# An antibody Fv against the Clostridium perfringens ribonuclease P protein

The starting design is an antibody Fv that sits across a lysine- and arginine-rich face of its target, the ribonuclease P protein component from Clostridium perfringens. Every structure and binding outcome here comes from prediction, and none has been measured.

Target: MLLSLRKNNEFRTVYRRGKSYANDLLVLYVYPNRKNVTKDGERFNKVGVSVSKKVGKSVVRSRVKRLILENYRLNSSELKEGYDFVFIARVAINGKDFKQVGKAMNNLIKKAGLRDNEKIVHSND

Starting design: VH: QITLKESGPTLVKPTQTLTLTCTFSGFSLDSEDVEDSWIRQPPGKALEWLASIWSDGNKANNPSLKSRLTVTKDTSKNQVVLTMTNMDPVDTATYYCARLEDDDEKDEFVIIWGQGTLVTVSS VL: DIQMTQSPSSLSTSVGDRVTITCRASQDIFWALAWYQQKPGKAPKLLIYAVNKLESGVASRFSGSGSGTDFTFTISSLQPEDVATYFCQQAVVPPDTFGQGTKLEIK

In silico complex, binder last:
């Protein structure tokens, strides 16, 4: 189950204190939030998505948000924990498909060094 | 101004359970985002974070010690308690409690440490 | 876990000299770096937080700089009362980790 940023102040904190990474389709903000722990001590991430009216009409914005969240879901189990993420859709994302958004997202995840090698199931070669 | 004081045994035998209490006193401008922590320092070595407990009751333990540590907070007594099981001579250290107040909207960060208490683990 | 590597491990210099100590983090720690002073038998004292912000009541000869993974602590003009061990701390996400310390002495 994805955990989401809900409050405007959560987004503002990420923008103010976080570090940003960008490509043609997306901007990613990353903020390490030490409060992202459960009562059992498990760390977790939260995600927010921002799609402005400049991207398109309501149906376009809803599609873009779904594409971003579905791609995030595929990556979420392999990411470092304890972070707040905000993805901001750029205007060029309009008309892109699932794979194109996925490539853009993976590019930002790599730039930010967010993959947790201990969570990726690989044999040492 | 807030002050913190650690209390508990100074000598513990191997395998015993250590219980330390941090008592805080004084007034501060209260924040809902307060973190209380336990940190230790073996003689001549670096500090090691043990556990934190936040004002909402959430907790984090050092994963290398996770099963040995329990941290609790009693706001009515102004106390934070650390319990550490199965003590070993390598756990000999000065144990500190600390309070962190972080107001990220003002970019203010205040940390207050207790004096520390040396705990020796020996037969 | 994020490793903090501090350099040098010890330093001996003269009153009035500029002192520089570095910390390197094994991954990006953003703004969550603090510098502490610790004298024998005493609790650590926070000097610098958020990389470069001076804690209240701390002398202005202390400063910090850096970003990402490389950070520097500076004493602009060493005073006799500055004899202590200095160390950095990252507090990005638990577990917090600390540099091993730099023991500062006067010749």
């Amino acid at each position: 189950m994805l955990l989401s940023l809900r409050k405007n102040n959560e987004f503002r904190t990420v923008y103010r204190r976080g570090k940003s990474y960008a490509n043609d389709l997306l901007v990613l903000y990353v903020y390490p939030n030490r409060k992202n722990v459960t009562k059992d001590g498990e760390r977790f991430n939260k995600v927010g998505v921002s799609v402005s009216k400049k991207v398109g009409k309501s149906v376009v914005r809803s599609r873009v948000k779904r594409l971003i969240l579905e791609n995030y879901r595929l990556n979420s189990s392999e990411l470092k924990e304890g972070y707040d993420f905000v993805f901001i859709a750029r205007v060029a994302i309009n008309g892109k498909d699932f794979k194109q958004v996925g490539k853009a997202m993976n590019n930002l995840i790599k730039k930010a060094g967010l993959r947790d090698n201990e969570k990726i199931v690989h044999s040492n070669d | 101004q807030i002050t913190l004081k650690e209390s508990g045994p100074t000598l513990v035998k191997p395998t015993q359970t250590l219980t330390l209490t941090c008592t805080f006193s004084g007034f501060s401008l209260d924040s809902e985002d307060v973190e209380d922590s336990w940190i230790r320092q073996p003689p001549g070595k670096a500090l090691e974070w043990l556990a934190s407990i936040w004002s909402d009751g959430n907790k984090a333990n050092n994963p290398s010690l996770k099963s040995r540590l329990t941290v609790t907070k009693d706001t009515s007594k102004n106390q934070v308690v650390l319990t550490m099981t199965n003590m070993d001579p390598v756990d000999t250290a000065t144990y500190y409690c600390a309070r962190l107040e972080d107001d990220d909207e003002k970019d203010e960060f205040v940390i207050i440490w207790g004096q520390g208490t040396l705990v020796t683990v020996s037969s | 876990d994020i490793q903090m590597t501090q350099s040098p491990s010890s330093l001996s210099t003269s009153v009035g000299d500029r002192v520089t100590i570095t910390c390197r983090a094994s991954q990006d720690i953003f703004w969550a770096l603090a510098w502490y002073q610790q004298k024998p038998g005493k609790a650590p004292k926070l000097l610098i937080y958020a990389v470069n912000k001076l804690e209240s009541g701390v002398a202005s000869r202390f400063s910090g700089s850096g970003s990402g993974t490389d950070f520097t602590f500076t004493i602009s003009s060493l005073q006799p009362e500055d004899v202590a061990t200095y160390f950095c701390q990252q507090a990005v996400v638990p577990p917090d980790t600390f540099g091993q310390g730099t023991k500062l002495e006067i010749k």

Numbering runs sequentially along each chain, without an antibody numbering scheme. In CDR-H3, heavy-chain D102, D104 and D107 face the target helix carrying T13, R16 and R17. Heavy-chain W54 and N58, in CDR-H2, meet the target loop running from R34 to R43, while heavy-chain E35 and light-chain D96 form salt bridges with target R34. Light-chain F30, V92 and V93 gather around target P32.

Each mutant is built on the best design so far, the incumbent, and judged against it.

## The heavy chain near target R34 and K39

Heavy-chain L100R with F109I is predicted to strengthen binding greatly. Neither original residue has a steady contact, whereas the new arginine lies against target R34 and the isoleucine grazes target R17. Pairing positive charges looks odd, but arginines can stack, and the binder's nearby acids may offset the repulsion. The gain cannot be assigned to either substitution alone, and both are carried forward.

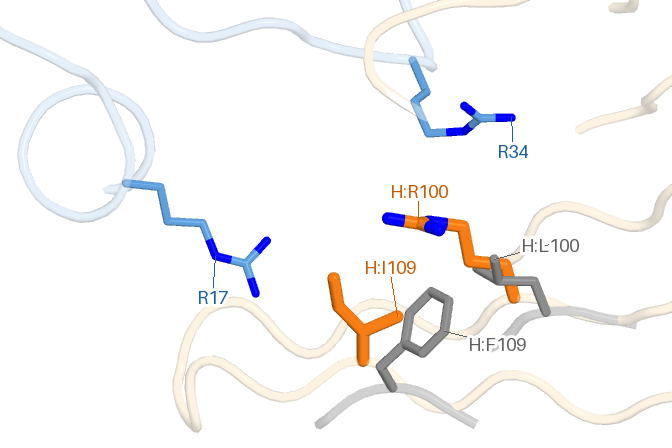
Heavy-chain L100R and F109I beside target R17 and R34, with old side chains gray, new ones orange and target residues blue. Here and below, any dashes link polar atoms that lie close in one sampled model; the text counts only contacts that most of the models share.

With heavy-chain S55A and G57D, predicted binding is stronger. Position 55 makes no consistent contact before or after, but the aspartate rests against target K39, which glycine did not reach. Heavy-chain K59 also gains a backbone-to-backbone hydrogen bond with target T38, so CDR-H2 may be seated better as a whole. This mutant becomes the incumbent.

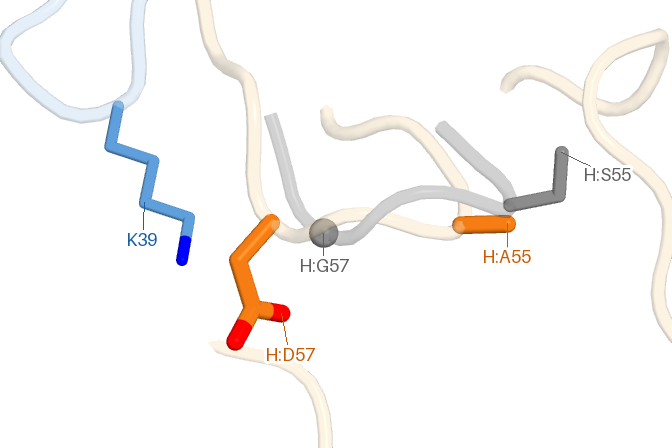
Heavy-chain G57D and S55A with target K39.

## The light chain around target Y31 and P32

Light-chain W31E plus A91D leaves predicted binding about the same. The tryptophan leans on target Y31 and hydrogen-bonds to the backbone of target R17, while glutamate holds neither contact. Position 91 bonds to target R34 through its backbone, which aspartate preserves. Either the tryptophan contributes little or the added negative charge compensates. The incumbent stays.

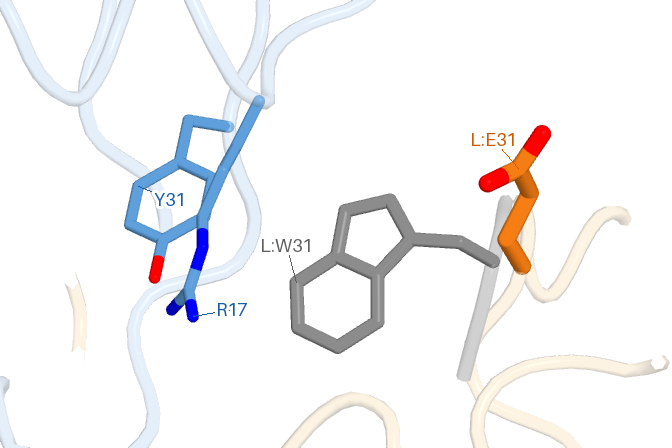
Light-chain W31E with target R17 and Y31.

Together, light-chain D28Q and V93N are predicted to weaken binding. Neutral glutamine gives up the salt bridge to target K19. Asparagine finds hydrogen bonds to target R43 and the E81 backbone but loses valine's contact with target P32, from which light-chain F30 and V92 also withdraw. The new polar contacts apparently fail to repay the lost charge pair and nonpolar packing, and neither substitution is kept.

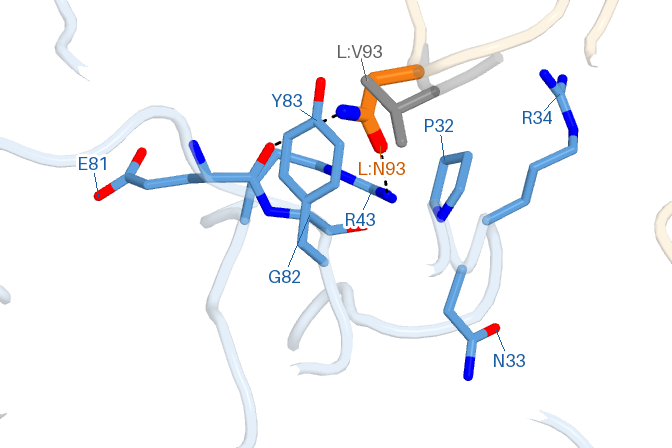
Light-chain V93N among target P32, R43, E81 and G82.

Predicted binding is weaker for light-chain F30Y with V92A. Tyrosine touches the same target residues as phenylalanine (K19, V30, P32 and Y83), and alanine still reaches P32. Elsewhere, light-chain P94 comes off target R34, and heavy-chain D104 loses its hydrogen bond to target T13 and salt bridge to R16. A looser fit from the smaller alanine is plausible, though the local contacts do not settle the cause. The pair is dropped.

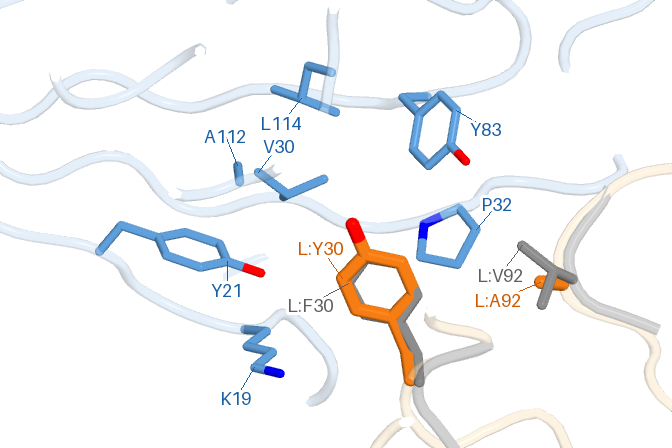
Light-chain F30Y and V92A near target K19, V30, P32 and Y83.

Light-chain V92Q and P94Q are predicted to weaken binding sharply. In the incumbent, the valine covers target P32, while the proline lies against target R34 and bonds through its backbone to target R43. The mutant cannot be placed reliably, so its contacts are unknown and it is set aside. Flexible, polar glutamines may sacrifice both the nonpolar fit and the shape of CDR-L3.

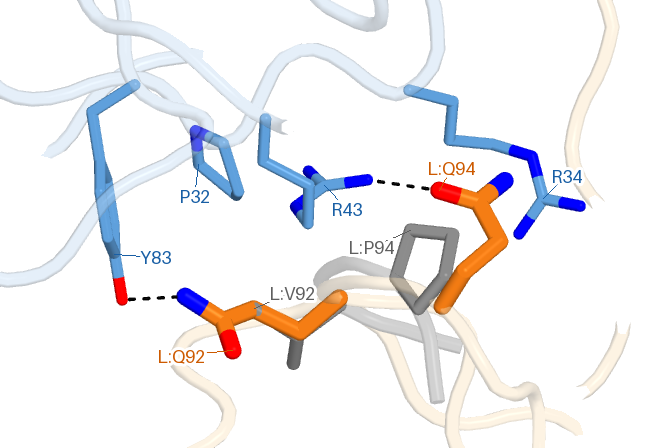
Light-chain V92Q and P94Q with target P32, R34, R43 and Y83.

## CDR-H2 and the other loops along target Y31 to K39

Combining heavy-chain N58Y with light-chain V92Y makes predicted binding much weaker. The asparagine fits against target V37 and T38 and hydrogen-bonds to the V37 backbone, and the valine sits on target P32. Tyrosine may be too bulky at either site, but the resulting pose is too uncertain to show that. The incumbent stands.

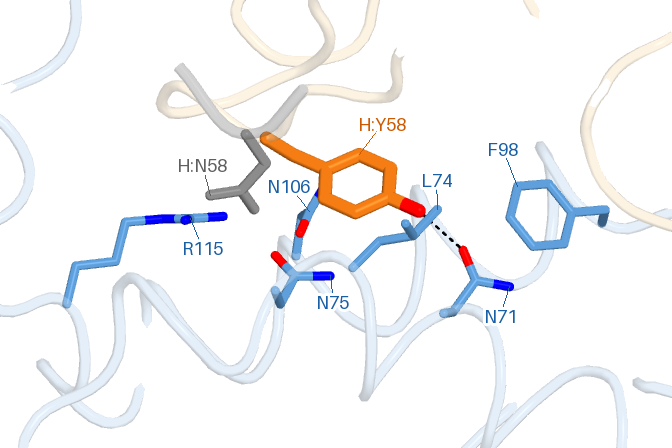
Heavy-chain N58Y, with the old binder laid onto the new pose, near target N71, L74, N75 and F98.

For heavy-chain N58D with light-chain W31Y, predicted binding is far weaker. No dependable pose emerges, and the mutant is discarded. Aspartate lacks the amide hydrogen that asparagine presumably donates to the target V37 backbone, while tyrosine may not reproduce tryptophan's contacts with target R17 and Y31. Since the earlier light-chain W31E mutant holds level, suspicion falls more on heavy-chain N58D, without proof.

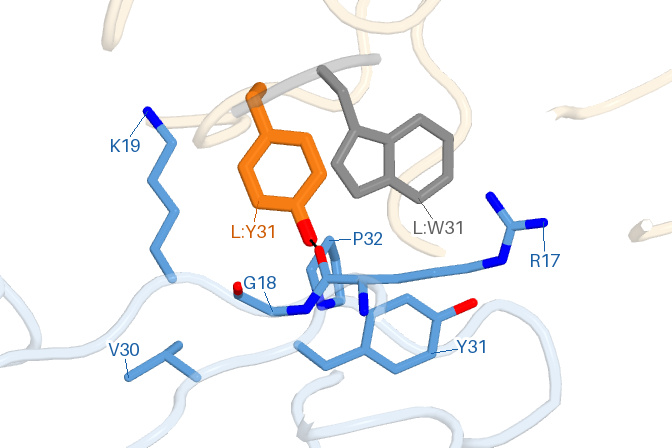
Light-chain W31Y near target R17, K19, Y31 and P32.

Heavy-chain W54F and N58V are predicted to weaken binding. The smaller ring keeps tryptophan's contacts with target R34 and K35 but no longer reaches V37. Valine has no side-chain donor and only brushes target K35 and V37, and the backbone bond between heavy-chain K59 and target T38 disappears too. This suggests a looser hold on the target loop, and the incumbent remains.

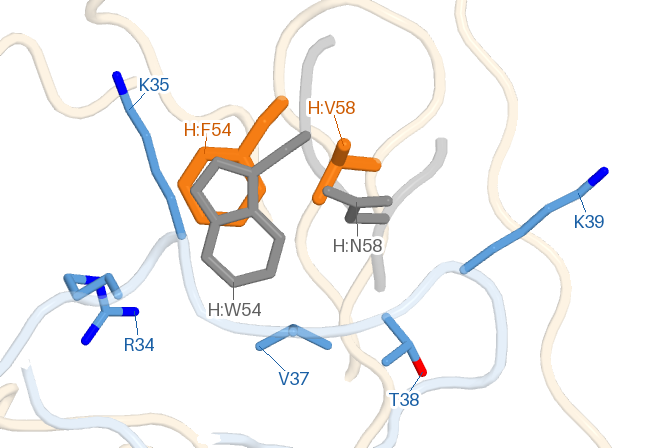
Heavy-chain W54F and N58V with target R34, K35, V37, T38 and K39.

## CDR-H2 and CDR-H3 at the target loop and helix

With heavy-chain D56V and R100E, predicted binding is much weaker. The original aspartate only skims target K39, and the arginine lies alongside target R34. Glutamate might seem the natural partner for R34, yet the mutant has no trustworthy pose and is not kept. Another acid near heavy-chain E35 and light-chain D96 could overload the site with negative charge, though the valine could also disturb CDR-H2.

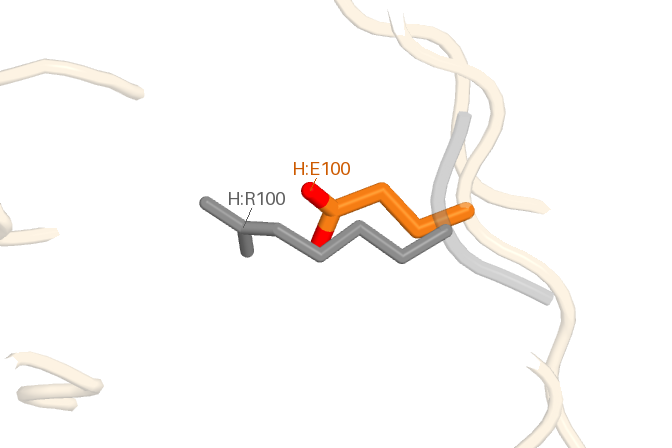
Heavy-chain R100E, with the old binder laid onto the new pose and no target residue near enough to draw.

Heavy-chain N58S with D104P has little effect on predicted binding. Serine preserves the hydrogen bond to the target V37 backbone. Proline gives up aspartate's salt bridges to target R16 and R17 but retains the packing against T13 and the backbone bond to R16. A new salt bridge from heavy-chain E105 to target R12 may make up some of the difference. The incumbent is unchanged.

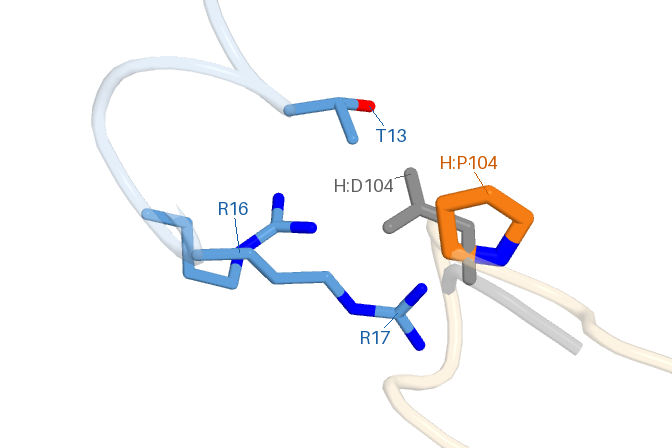
Heavy-chain D104P with target T13, R16 and R17.

Predicted binding holds roughly level with heavy-chain D57F and N58Q. Phenylalanine abandons the contact with target K39, while glutamine keeps the hydrogen bond to the target V37 backbone and also bonds to that of K35. Target K35 trades its salt bridge with heavy-chain D33 for one with heavy-chain D56. Gains and losses seem to cancel, and neither substitution is adopted.

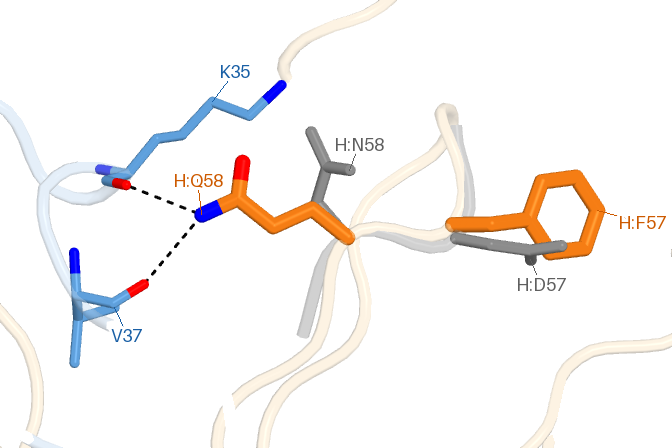
Heavy-chain N58Q and D57F near target K35 and V37, with the old binder laid onto the new pose.

## Both chains across the basic surface

Heavy-chain E32D with light-chain P94A is predicted to weaken binding severely. Position 32 goes from grazing target K35 to bonding with it through the binder backbone. Alanine keeps the backbone bond to target R43 but loses proline's contact with target R34. Farther off, heavy-chain N58 stops packing against target V37 and T38, and heavy-chain K59 loses its bond to T38. Proline's rigidity may help position the wider interface, although its effect is not isolated. Both substitutions are left behind.

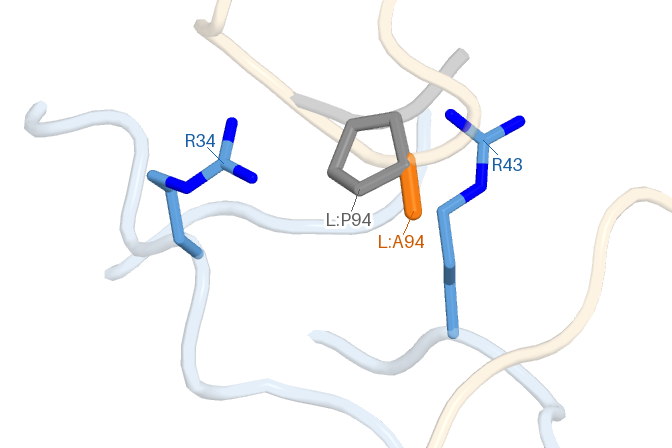
Light-chain P94A with target R34 and R43.

Heavy-chain K59Q and light-chain Q27E give slightly stronger predicted binding. Glutamine at 59 retains the backbone bond to target T38 and removes a lysine that pressed against target K39. Glutamate at 27 turns a hydrogen bond with target K80 into a salt bridge. Both changes plausibly suit a positively charged surface, and they pass into the incumbent together.

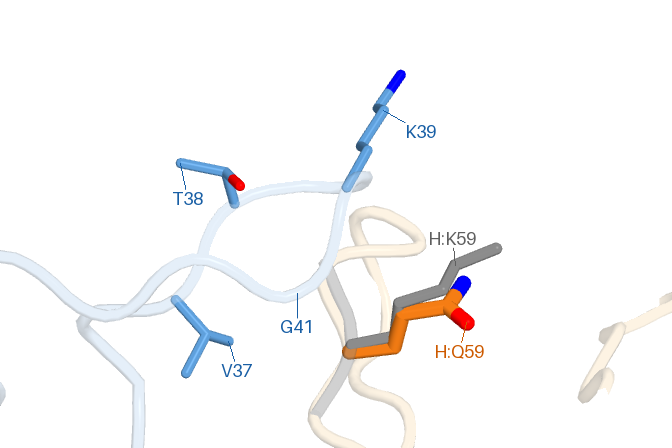
Heavy-chain K59Q with target V37, T38, K39 and G41.

Pairing heavy-chain D104P with light-chain W31K leaves predicted binding essentially unchanged. Proline again keeps the target T13 packing and the backbone bond to R16 while shedding the salt bridges. Lysine loses tryptophan's contact with target Y31 and just reaches R17. New backbone bonds, from heavy-chain Q59 to target G41 and heavy-chain E105 to target R16, may compensate. The incumbent is retained.

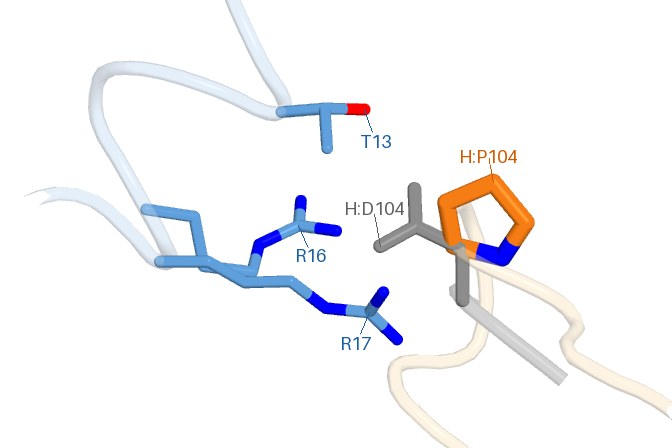
Heavy-chain D104P beside target T13, R16 and R17.

## What this target wants from a binder

The best design overall carries heavy-chain S55A, G57D, K59Q, L100R and F109I with light-chain Q27E. Its predicted binding is far stronger than the starting design's, with moderate confidence in the modelled interface.

Final design: VH: QITLKESGPTLVKPTQTLTLTCTFSGFSLDSEDVEDSWIRQPPGKALEWLASIWADDNQANNPSLKSRLTVTKDTSKNQVVLTMTNMDPVDTATYYCARREDDDEKDEIVIIWGQGTLVTVSS VL: DIQMTQSPSSLSTSVGDRVTITCRASEDIFWALAWYQQKPGKAPKLLIYAVNKLESGVASRFSGSGSGTDFTFTISSLQPEDVATYFCQQAVVPPDTFGQGTKLEIK

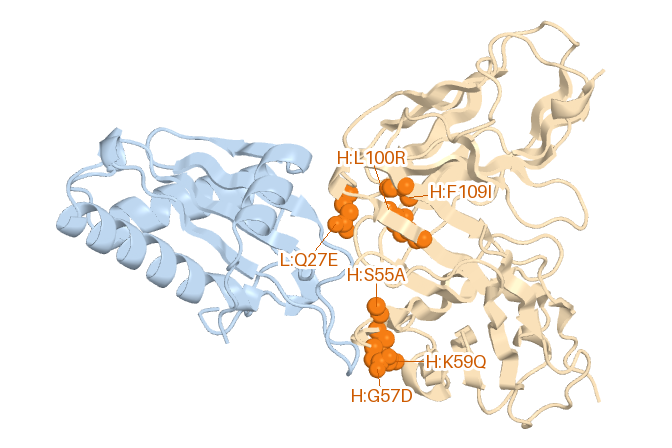
The whole final complex, with the target pale blue, the binder pale orange and side chains that differ from the start as orange spheres.

Because the substitutions come in pairs, preferences at single positions are inferences. The predictions favor surrounding target R34 with heavy-chain W54 and R100 and light-chain P94, supported by the acids heavy-chain E35 and light-chain D96. Around target P32 they favor nonpolar side chains, namely light-chain F30, V92 and V93. Heavy-chain position 58 appears to need a modestly sized hydrogen-bond donor for the target V37 backbone: asparagine, serine or glutamine.

Acids suit the outlying charges, with light-chain E27 and D28 facing target K80 and K19, and heavy-chain D102 and D107 facing target R17. Heavy-chain D104 and light-chain W31 look more replaceable than their contacts suggest.

The predictions argue against replacing light-chain P94, resizing light-chain V92, making the cover over target P32 polar, or putting aspartate, valine or tyrosine at heavy-chain 58. They also caution against choosing by charge alone, since the favored designs carry arginine at heavy-chain 100, right beside an arginine of the target.